# Shaping a minibinder against a DUF1893 protein

The target is a DUF1893 domain-containing protein from Eubacteriales, possibly just one domain of it. Its site combines two stretches of chain: a helix running into a largely polar loop, and a later helical stretch that mixes greasy and charged side chains.

Target sequence: MHKTKKLIDCFQKNKYTCLIANNGEIVYTSFDKGVRPLTEFYHSQNRIGLNDLQLIDKVIGKGAAFLCVLIGIKRIHTDVISKSALDVLDQYKIQTTYETMTEYIVNADKTGHCPVETLSEKFDTPESFYPALLDFFKKRGVKKSC

Starting binder, 77 residues in three helices: QDEFWYMLSHLIENYLLDELAEEGIERGLSRRELRRLARRYMREFRELIRRVIREEGREELTIAEAYEIFLEFMASR

Here is the predicted structure of the unmutated complex.
Amino acid sequence: MHKTKKLIDCFQKNKYTCLIANNGEIVYTSFDKGVRPLTEFYHSQNRIGLNDLQLIDKVIGKGAAFLCVLIGIKRIHTDVISKSALDVLDQYKIQTTYETMTEYIVNADKTGHCPVETLSEKFDTPESFYPALLDFFKKRGVKKSC
Amino acid sequence: QDEFWYMLSHLIENYLLDELAEEGIERGLSRRELRRLARRYMREFRELIRRVIREEGREELTIAEAYEIFLEFMASR
């Protein structure tokens, strides 16, 4: 059962922030904000051996896009996406659909730019970004996310 | 024992899992052999990082700096 519409319906009904499926079967869900769901999935190694990963998400910025490349996501649907995230996903040929595009991702309280989004702008590749993201988490704590 | 080694080891484990799994399949290594190889590389790399910190008189490296050294270490294998 590989219908994207069923996954989006499930995502919306359950109010997830992140849902990952492989061959139409849900393998991961989360309610956490920012990039934490993607870093958790990447760190867990649950992705190994999965060859048709699809992501349904709420907000994708450039940092999240880099993580999707590292994880091996093939297709994405999201409510909100930034222009720089679209550029990354297009470069890596990840099929992407979205409801709304925005210039930048703001922090959770909407007082400024998301710190992870700001960090991600300094990098051109996922492989250079991820170690810097880990340094960022080490200094600021994982709980501070967009 | 600190947060540096914790996060650095997870970054390296991700790399090793991807790279060694592909090489292991091509070379016919079992999962047990691959895990043993990954643990050996991790041990050797930890020794390298400790030596770099000591010889350069640094208090510590960033994760990004240590990862660059790891990539050079793996390229020499």
């Amino acid at each position: 059962m590989h219908k994207t519409k069923k996954l989006i319906d499930c995502f919306q009904k359950n109010k997830y922030t992140c849902l990952i499926a492989n061959n139409g079967e849900i393998v991961y869900t989360s309610f956490d904000k920012g990039v934490r769901p993607l870093t958790e999935f990447y760190h867990s190694q649950n992705r190994i051996g999965l060859n048709d990963l699809q992501l349904i998400d709420k907000v994708i910025g450039k940092g999240a896009a880099f993580l999707c490349v590292l994880i091996g996501i093939k297709r994405i649907h999201t409510d909100v996406i930034s222009k720089s995230a679209l550029d990354v996903l297009d470069q890596y040929k990840i099929q992407t659909t979205y409801e709304t595009m925005t210039e930048y991702i703001v922090n959770a309280d909407k007082t400024g730019h998301c710190p992870v989004e700001t960090l991600s702008e300094k990098f051109d590749t996922p492989e250079s970004f991820y170690p810097a993201l880990l340094d960022f988490f080490k200094k600021r704590g994982v709980k501070k996310s967009c | 024992q600190d947060e540096f080694w914790y996060m650095l080891s997870h970054l390296i484990e991700n790399y090793l899992l991807d790279e060694l799994a592909e090489e292991g399949i091509e070379r016919g290594l079992s999962r047990r052999e691959l895990r043993r190889l990954a643990r050996r590389y991790m041990r050797e790399f930890r020794e390298l990082i400790r030596r770099v910190i000591r010889e350069e008189g640094r208090e510590e490296l960033t994760i990004a700096e240590a990862y660059e050294i790891f990539l050079e270490f793996m390229a020499s294998r």

Every structure and binding verdict here comes from computation rather than experiment. The starting binder has no reliable modelled position on the target. Each step makes substitutions in the best design so far and is compared with it.

## Step 1: Positions 7, 60 and 64

Gain, loss or no change from Met7 to Tyr, Glu60 to Ser and Ala64 to Gly? A predicted loss. Neither design docks convincingly, so no contacts explain the difference, and the starting binder stays.

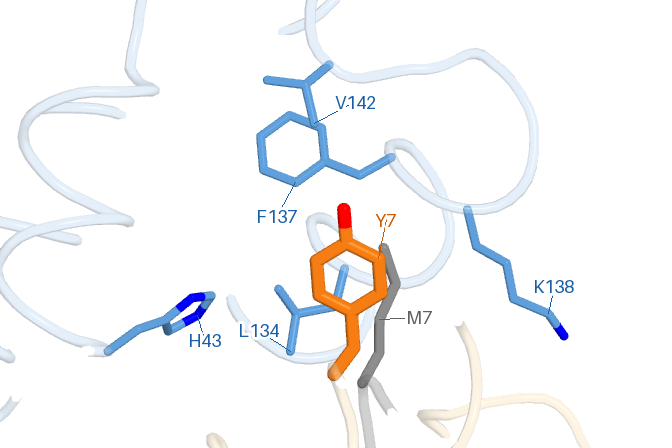
Met7 to Tyr near the target's Leu134, Phe137 and Lys138, with the old side chain gray, the new one orange and target residues blue. In every panel, a dashed line is a polar contact in that particular model; the description keeps to bonds found in a majority of the models.

## Step 2: Positions 7 and 67

Is binding enhanced by Met7 to Tyr with Tyr67 to His? Yes, greatly, in the prediction, and both carry forward.

A defined complex appears. Tyr7, in the first helix, lies against the target's Leu134, Phe137 and Lys138, a plausible bed for an aromatic ring. His67, in the third helix, rests on the target's Pro131. Tyr7 also featured in step 1, so it does not guarantee docking.

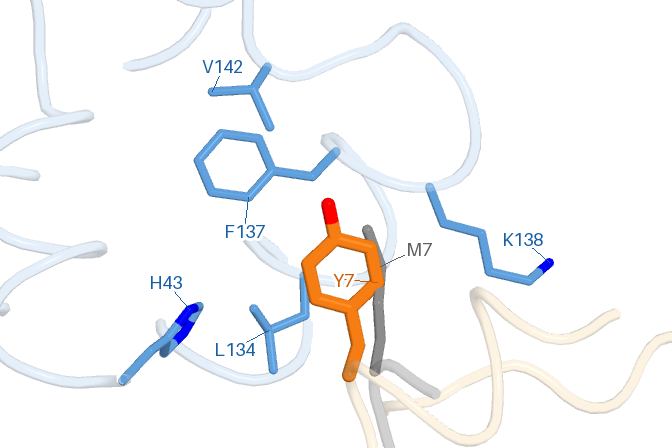
Met7 to Tyr beside the target's Leu134, Phe137 and Lys138.

## Step 3: Positions 4, 14 and 62

Do Phe4 to Leu, Asn14 to Glu and Thr62 to Val improve on the best design so far? No, they are a large predicted setback, with no dependable docking.

Phe4 had leaned on the target's Lys138, and Thr62 grazed its Asp135. Asn14 sat against the target's Tyr42 and hydrogen-bonded to its Arg47. Glutamate's extra length and charge may not fit there, though any of the three could be responsible.

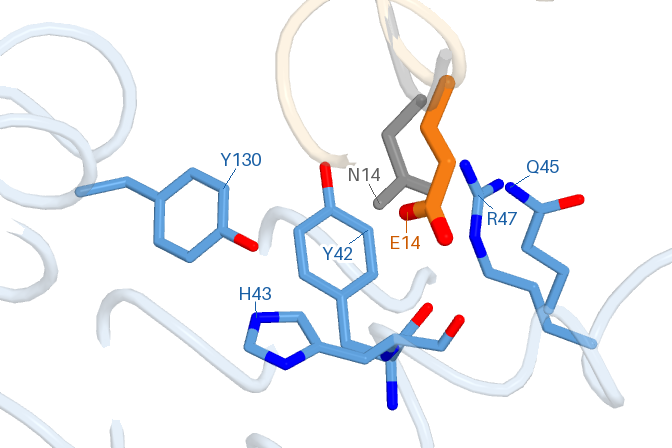
Asn14 to Glu, overlaid on the earlier design's pose, near the target's Tyr42 and Arg47.

## Step 4: Positions 13, 17 and 63

Do Glu13 to Ala, Leu17 to Gln and Ile63 to Leu favor or disfavor binding? They strongly disfavor it in the model, and the complex becomes uncertain.

Alanine cannot make Glu13's hydrogen bond to the target's Gln45. Glutamine puts a polar group where Leu17 touched the target's Gln45 and Ile48. Leucine reshapes the third-helix side chain that covered the target's Pro131, Leu134 and Asp135.

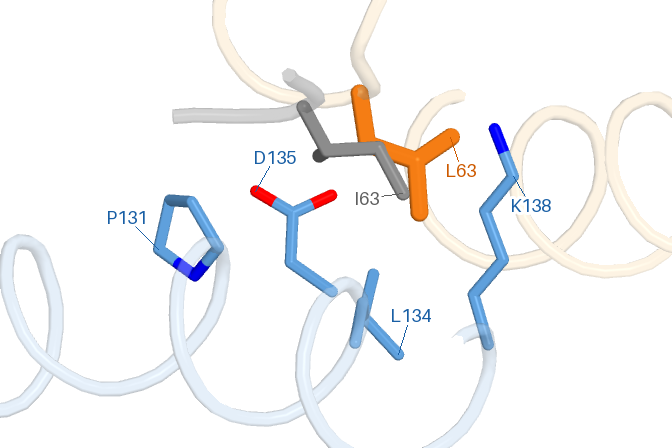
Ile63 to Leu beside the target's Pro131, Leu134 and Asp135.

## Step 5: Positions 14, 17 and 18

Would Asn14 to Phe, Leu17 to Val and Asp18 to Asn hurt the binder's grip? Yes, severely, by prediction, leaving no trustworthy placement.

Two polar links to the target's Arg47 are at stake. Phenylalanine cannot supply Asn14's hydrogen bond, and neutral asparagine cannot form Asp18's salt bridge. Valine also shortens the reach toward the target's Ile48.

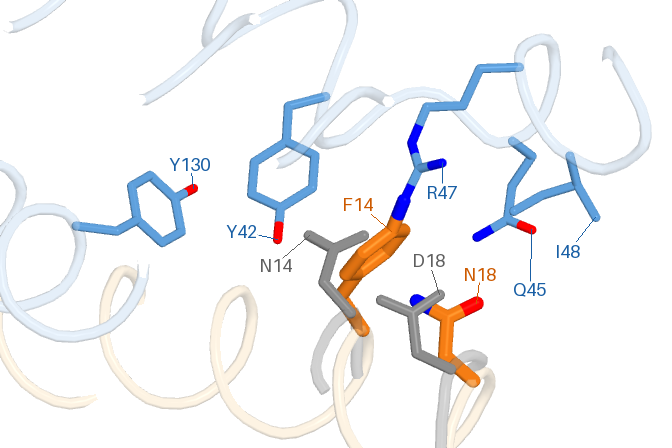
Asn14 to Phe and Asp18 to Asn near the target's Tyr42 and Arg47.

## Step 6: Position 63

What is the expected effect of Ile63 to Met? Stronger predicted binding, so methionine stays.

It keeps isoleucine's contacts with the target's Pro131, Leu134 and Asp135, including a backbone hydrogen bond to Asp135. The gains come elsewhere. The binder's Tyr15 meets the target's Tyr130 and hydrogen-bonds to the backbone of its Glu127, while the binder's Glu60 forms a salt bridge with the target's Lys138. A flexible, unbranched side chain may let the binder settle more closely.

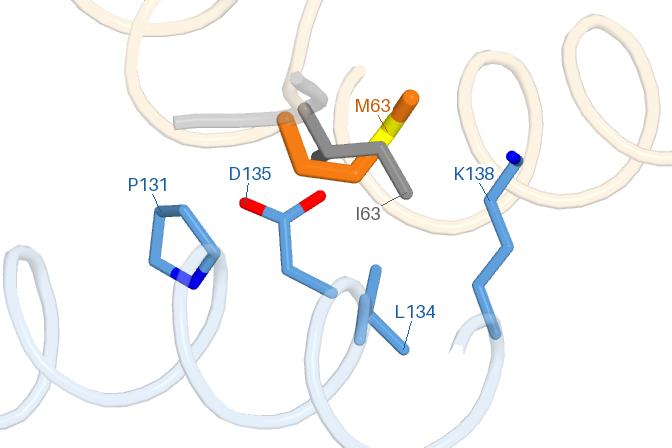
Ile63 to Met beside the target's Pro131, Leu134, Asp135 and Lys138.

## Step 7: Positions 60 and 63

Gain, loss or no change from Glu60 to Asp and Met63 to Leu? A large predicted loss, with no reliable docking.

Aspartate keeps the charge of this loop residue but may fall short of the target's Lys138. Branched leucine may fit the surface around the target's Leu134 poorly. It has now appeared at 63 in two much poorer variants, though never alone.

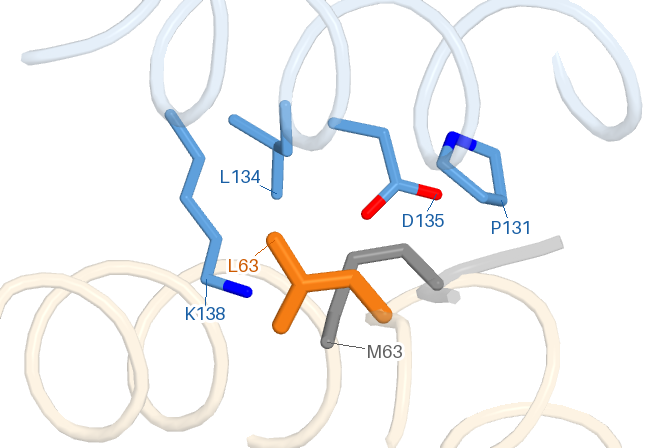
Met63 to Leu near the target's Pro131, Leu134 and Asp135.

## Step 8: Positions 13, 18 and 60

Is binding enhanced by Glu13 to Gln, Asp18 to Glu and Glu60 to Leu? No, it is predicted to fall sharply, and the binder's position becomes unclear.

Glu13 only brushed the target's Gln45, so the salt bridges are likelier suspects. Leucine cannot pair with the target's Lys138, and lengthening Asp18 may misalign its charge with the target's Arg47.

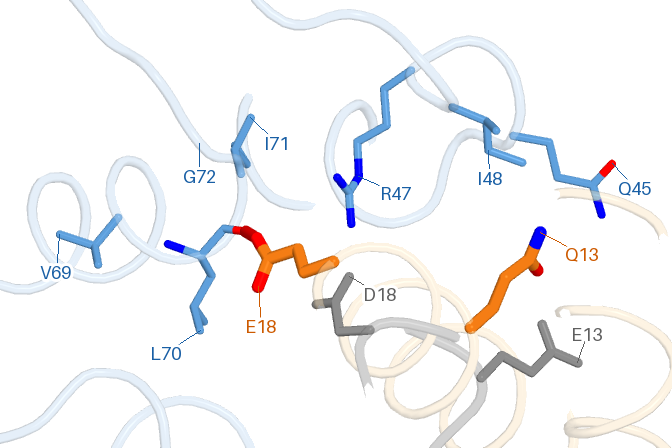
Asp18 to Glu and Glu13 to Gln near the target's Gln45, Arg47 and Ile48.

## Step 9: Positions 3 and 17

Are Glu3 to Arg and Leu17 to Met an improvement? No, they are a big predicted step backward, without a credible complex.

Glu3 lay against the target's Lys138, so arginine could bring two positive charges together. Leu17 was hardly touching the target's Gln45, which offers little explanation for an effect of methionine.

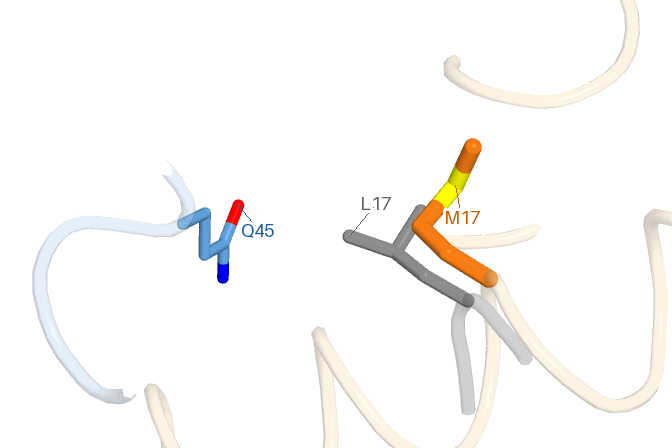
Leu17 to Met, overlaid on the earlier design's pose, beside the target's Gln45.

## Step 10: Positions 17, 47 and 62

Do the binder substitutions Leu17 to Tyr, Glu47 to Pro and Thr62 to Ser favor or disfavor binding? They favor it in the model, and all three are kept.

Tyr17 lies against the target's Arg47 and Ile48, where its broad ring plausibly covers more than leucine could. The binder's Pro47 makes no lasting contact, and Ser62 still just grazes the target's Asp135, so tyrosine is the likeliest contributor.

The binder's Asn14 and Arg31 gain hydrogen bonds to the target's Gln45 and Asn46, respectively. Some contacts go, including the bond from the binder's Tyr15 to the target's Glu127.

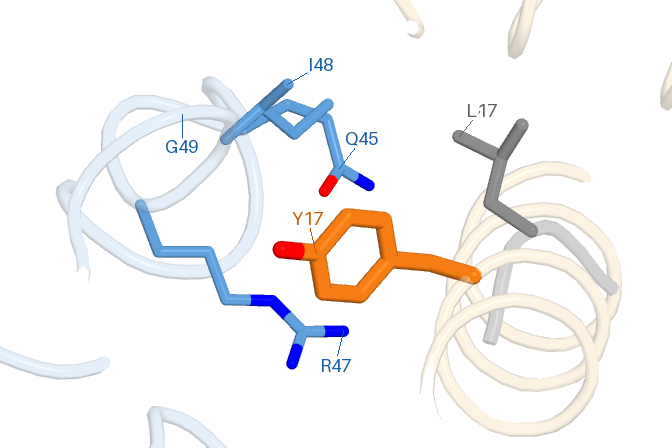
Leu17 to Tyr beside the target's Gln45, Arg47, Ile48 and Gly49.

## Step 11: Positions 26, 35 and 76

Would Glu26 to Arg, Arg35 to Leu and Ser76 to Gln hurt the grip? Yes, predicted binding weakens greatly.

Positions 26 and 76 have no steady contact before or after. In the second helix, Leu35 trades arginine's hydrogen bond to the target's Ser44 backbone for contact with its Ile48. Despite new contacts elsewhere, the binder's Glu13 and Asn14 lose their bonds to the target's Gln45, and Tyr17 leaves the target's Arg47.

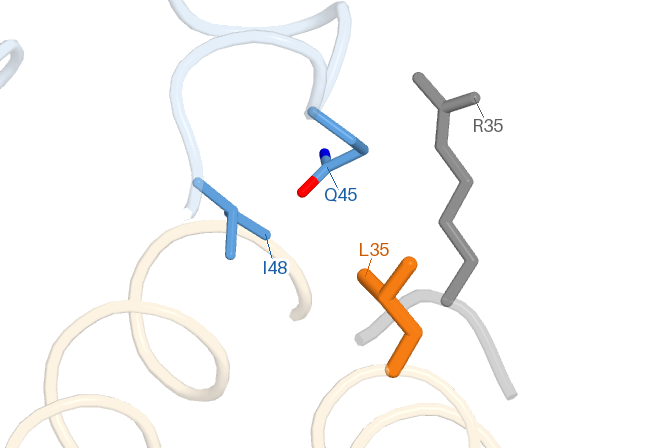
Arg35 to Leu, with the old binder overlaid on the new pose, near the target's Gln45 and Ile48.

## Step 12: Positions 11, 35 and 64

What is the expected effect of Leu11 to Lys, Arg35 to Leu and Ala64 to Glu? Much weaker predicted binding, with no settled placement.

Lysine brings charge to where Leu11 nestled against the target's Tyr130 and Leu134. Glutamate at 64 may repel the target's Asp135, to which alanine's backbone was hydrogen-bonded. Leu35 again removes arginine's bonding group.

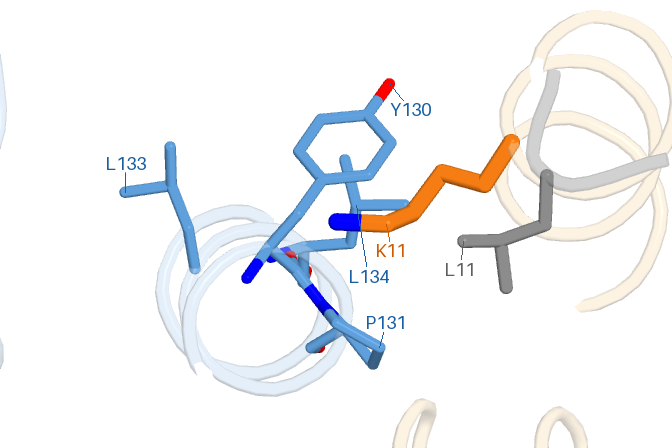
Leu11 to Lys, overlaid on the earlier design's pose, near the target's Tyr130 and Leu134.

## Step 13: Position 14

Gain, loss or no change from Asn14 to Ala? A large predicted loss: this substitution alone leaves the docking uncertain.

Asn14 rested on the target's Tyr42 and hydrogen-bonded to its Tyr42, Gln45 and Arg47. Alanine's methyl group cannot replace that network. With the glutamate and phenylalanine variants, this suggests the spot needs a compact, neutral amide.

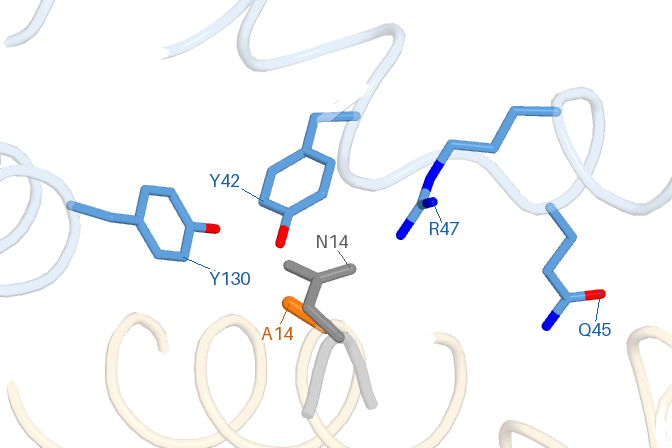
Asn14 to Ala among the target's Tyr42, Gln45 and Arg47.

## Step 14: Positions 7, 13 and 64

Is binding enhanced by Tyr7 to Trp, Glu13 to Gln and Ala64 to His? No, it is much diminished in the prediction.

Trp7 retains tyrosine's contacts with the target's His43 and Leu134 but loses Phe137 and Lys138. The binder's Leu11 also lifts off the target's Tyr130 and Leu134, perhaps displaced by the bigger ring. Gln13 drops the hydrogen bond to the target's Gln45, while His64 preserves the backbone bond to its Asp135.

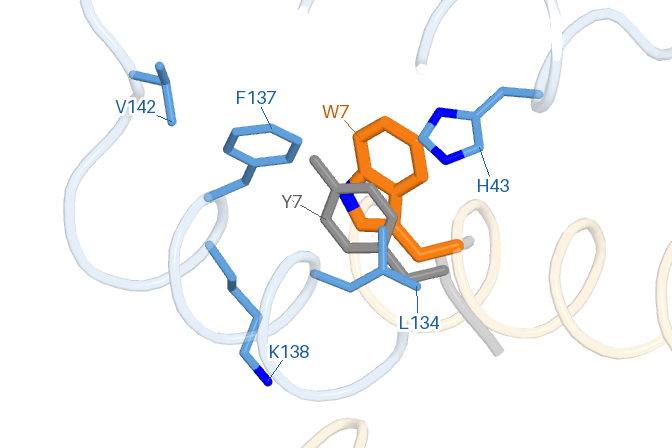
Tyr7 to Trp near the target's His43, Leu134, Phe137 and Lys138.

## Step 15: Positions 10 and 31

Do His10 to Asn and Arg31 to Lys improve on the best design so far? No, they are a predicted step back.

Asn10 still touches the target's His43. Lys31 keeps arginine's contacts with the target's Gln45 and Asn46 but loses Ile48 and the bond to the Ser44 backbone. Arginine's broad, flat tip probably spans this loop better than a single amino group.

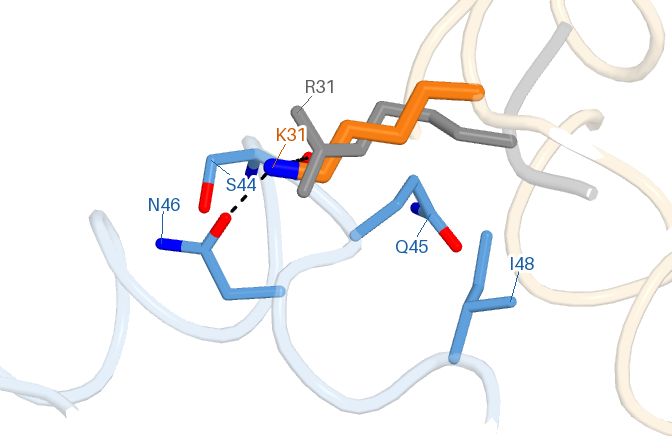
Arg31 to Lys beside the target's Ser44, Gln45, Asn46 and Ile48.

## Step 16: Positions 14, 17 and 31

Do Asn14 to Leu, Tyr17 to Phe and Arg31 to Tyr favor or disfavor binding? They are predicted to disfavor it heavily, and no convincing complex remains.

Leucine approximates asparagine's size without its hydrogen bonds, which could suffice, given step 13. Phe17 lacks tyrosine's hydroxyl, and Tyr31 replaces the arginine that spanned the target's loop. Their shares cannot be separated.

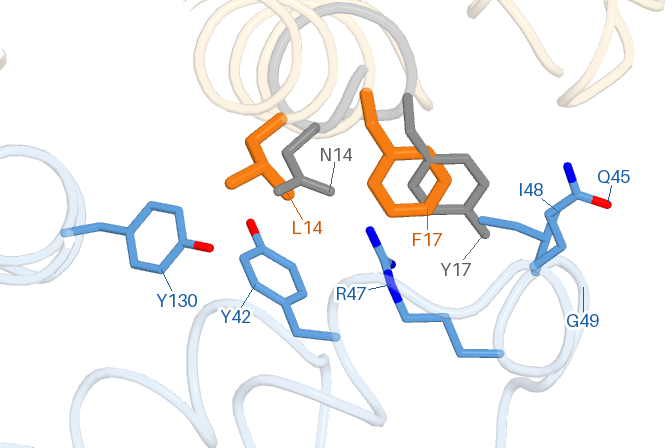
Asn14 to Leu and Tyr17 to Phe near the target's Tyr42, Arg47 and Ile48.

## Step 17: Position 35

Would Arg35 to Leu by itself hurt the grip? Yes, the model predicts far weaker binding.

Leucine touches the target's Gln45 but cannot bond to its Ser44 backbone. As in step 11, the binder's Glu13 and Asn14 release the target's Gln45, and Tyr17 leaves its Arg47. Arginine seems to help align the binder along this polar stretch.

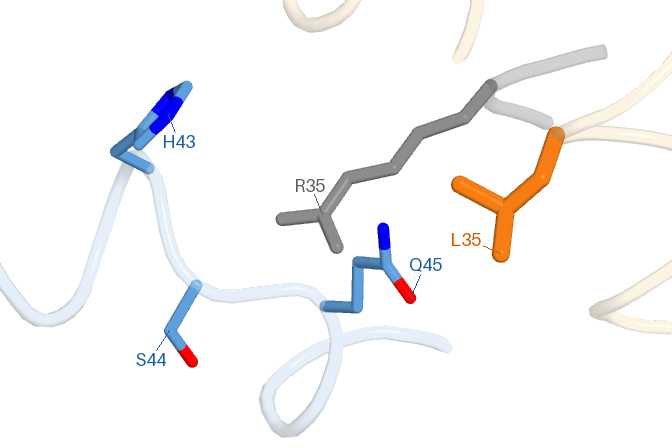
Arg35 to Leu beside the target's His43, Ser44 and Gln45.

## Step 18: Positions 10, 12 and 64

What is the expected effect of His10 to Leu, Ile12 to Val and Ala64 to Ser? Stronger predicted binding, and all three are adopted.

Ser64 keeps the backbone bond to the target's Asp135 and adds a second hydrogen bond, a natural job for a small hydroxyl. Leu10 takes over histidine's contact with the target's His43, while position 12 stays out of steady contact. The binder's Tyr17 gains a bond to the target's Gly49 backbone. No one substitution can claim the gain.

Several contacts disappear, including the binder's Arg35 bond to the target's Ser44, so that bond alone may not explain arginine's value.

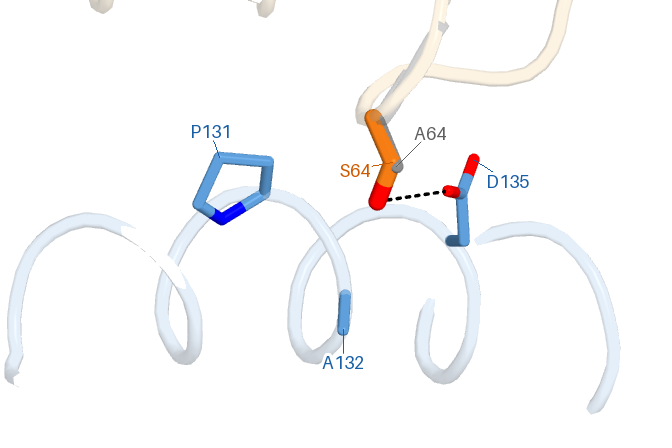
Ala64 to Ser beside the target's Pro131, Ala132 and Asp135.

## What this target wants

The best design overall comes from step 18, with a confident modelled interface and far better predicted binding than the start.

Final sequence: QDEFWYYLSLLVENYLYDELAEEGIERGLSRRELRRLARRYMREFRPLIRRVIREEGREELSMSEAHEIFLEFMASR

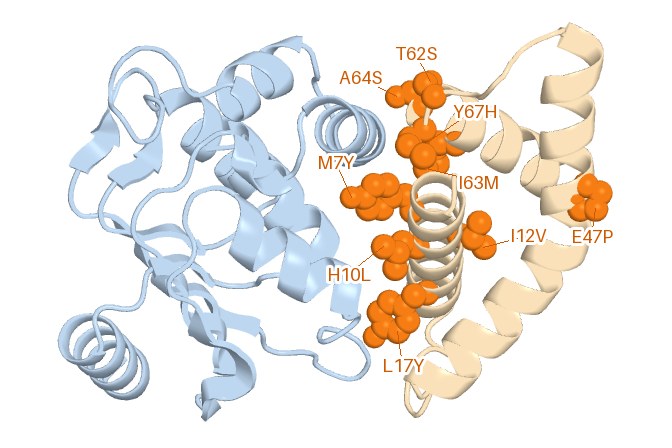
The whole final complex, with the target pale blue, the binder pale orange and side chains that differ from the start as orange spheres.

Along the target's Tyr42 to Gly49 stretch, the predictions favor precise polar partners. The binder's Asn14 and Asp18 hold the target's Arg47, Glu13 bonds to its Gln45, and Arg31 spans its loop. Around these, the binder's Tyr17 and Leu34 cover the target's Ile48, and Leu10 meets its His43.

On the target's Tyr130 to Lys138 helix, they favor well-fitted packing: an aromatic Tyr7, a greasy Leu11, a flexible Met63 and His67 against the target's Pro131. The binder's small Ser64 bonds to the target's Asp135, and acidic Glu3 sits by its Lys138.

The clearest predicted things to avoid are alanine at binder position 14 and leucine at 35, each costly alone. Combined substitutions also caution against other replacements for Asn14, altering Asp18 or Arg31, tryptophan at 7, leucine at 63, positive charge at 3 or 11, and negative charge at 64.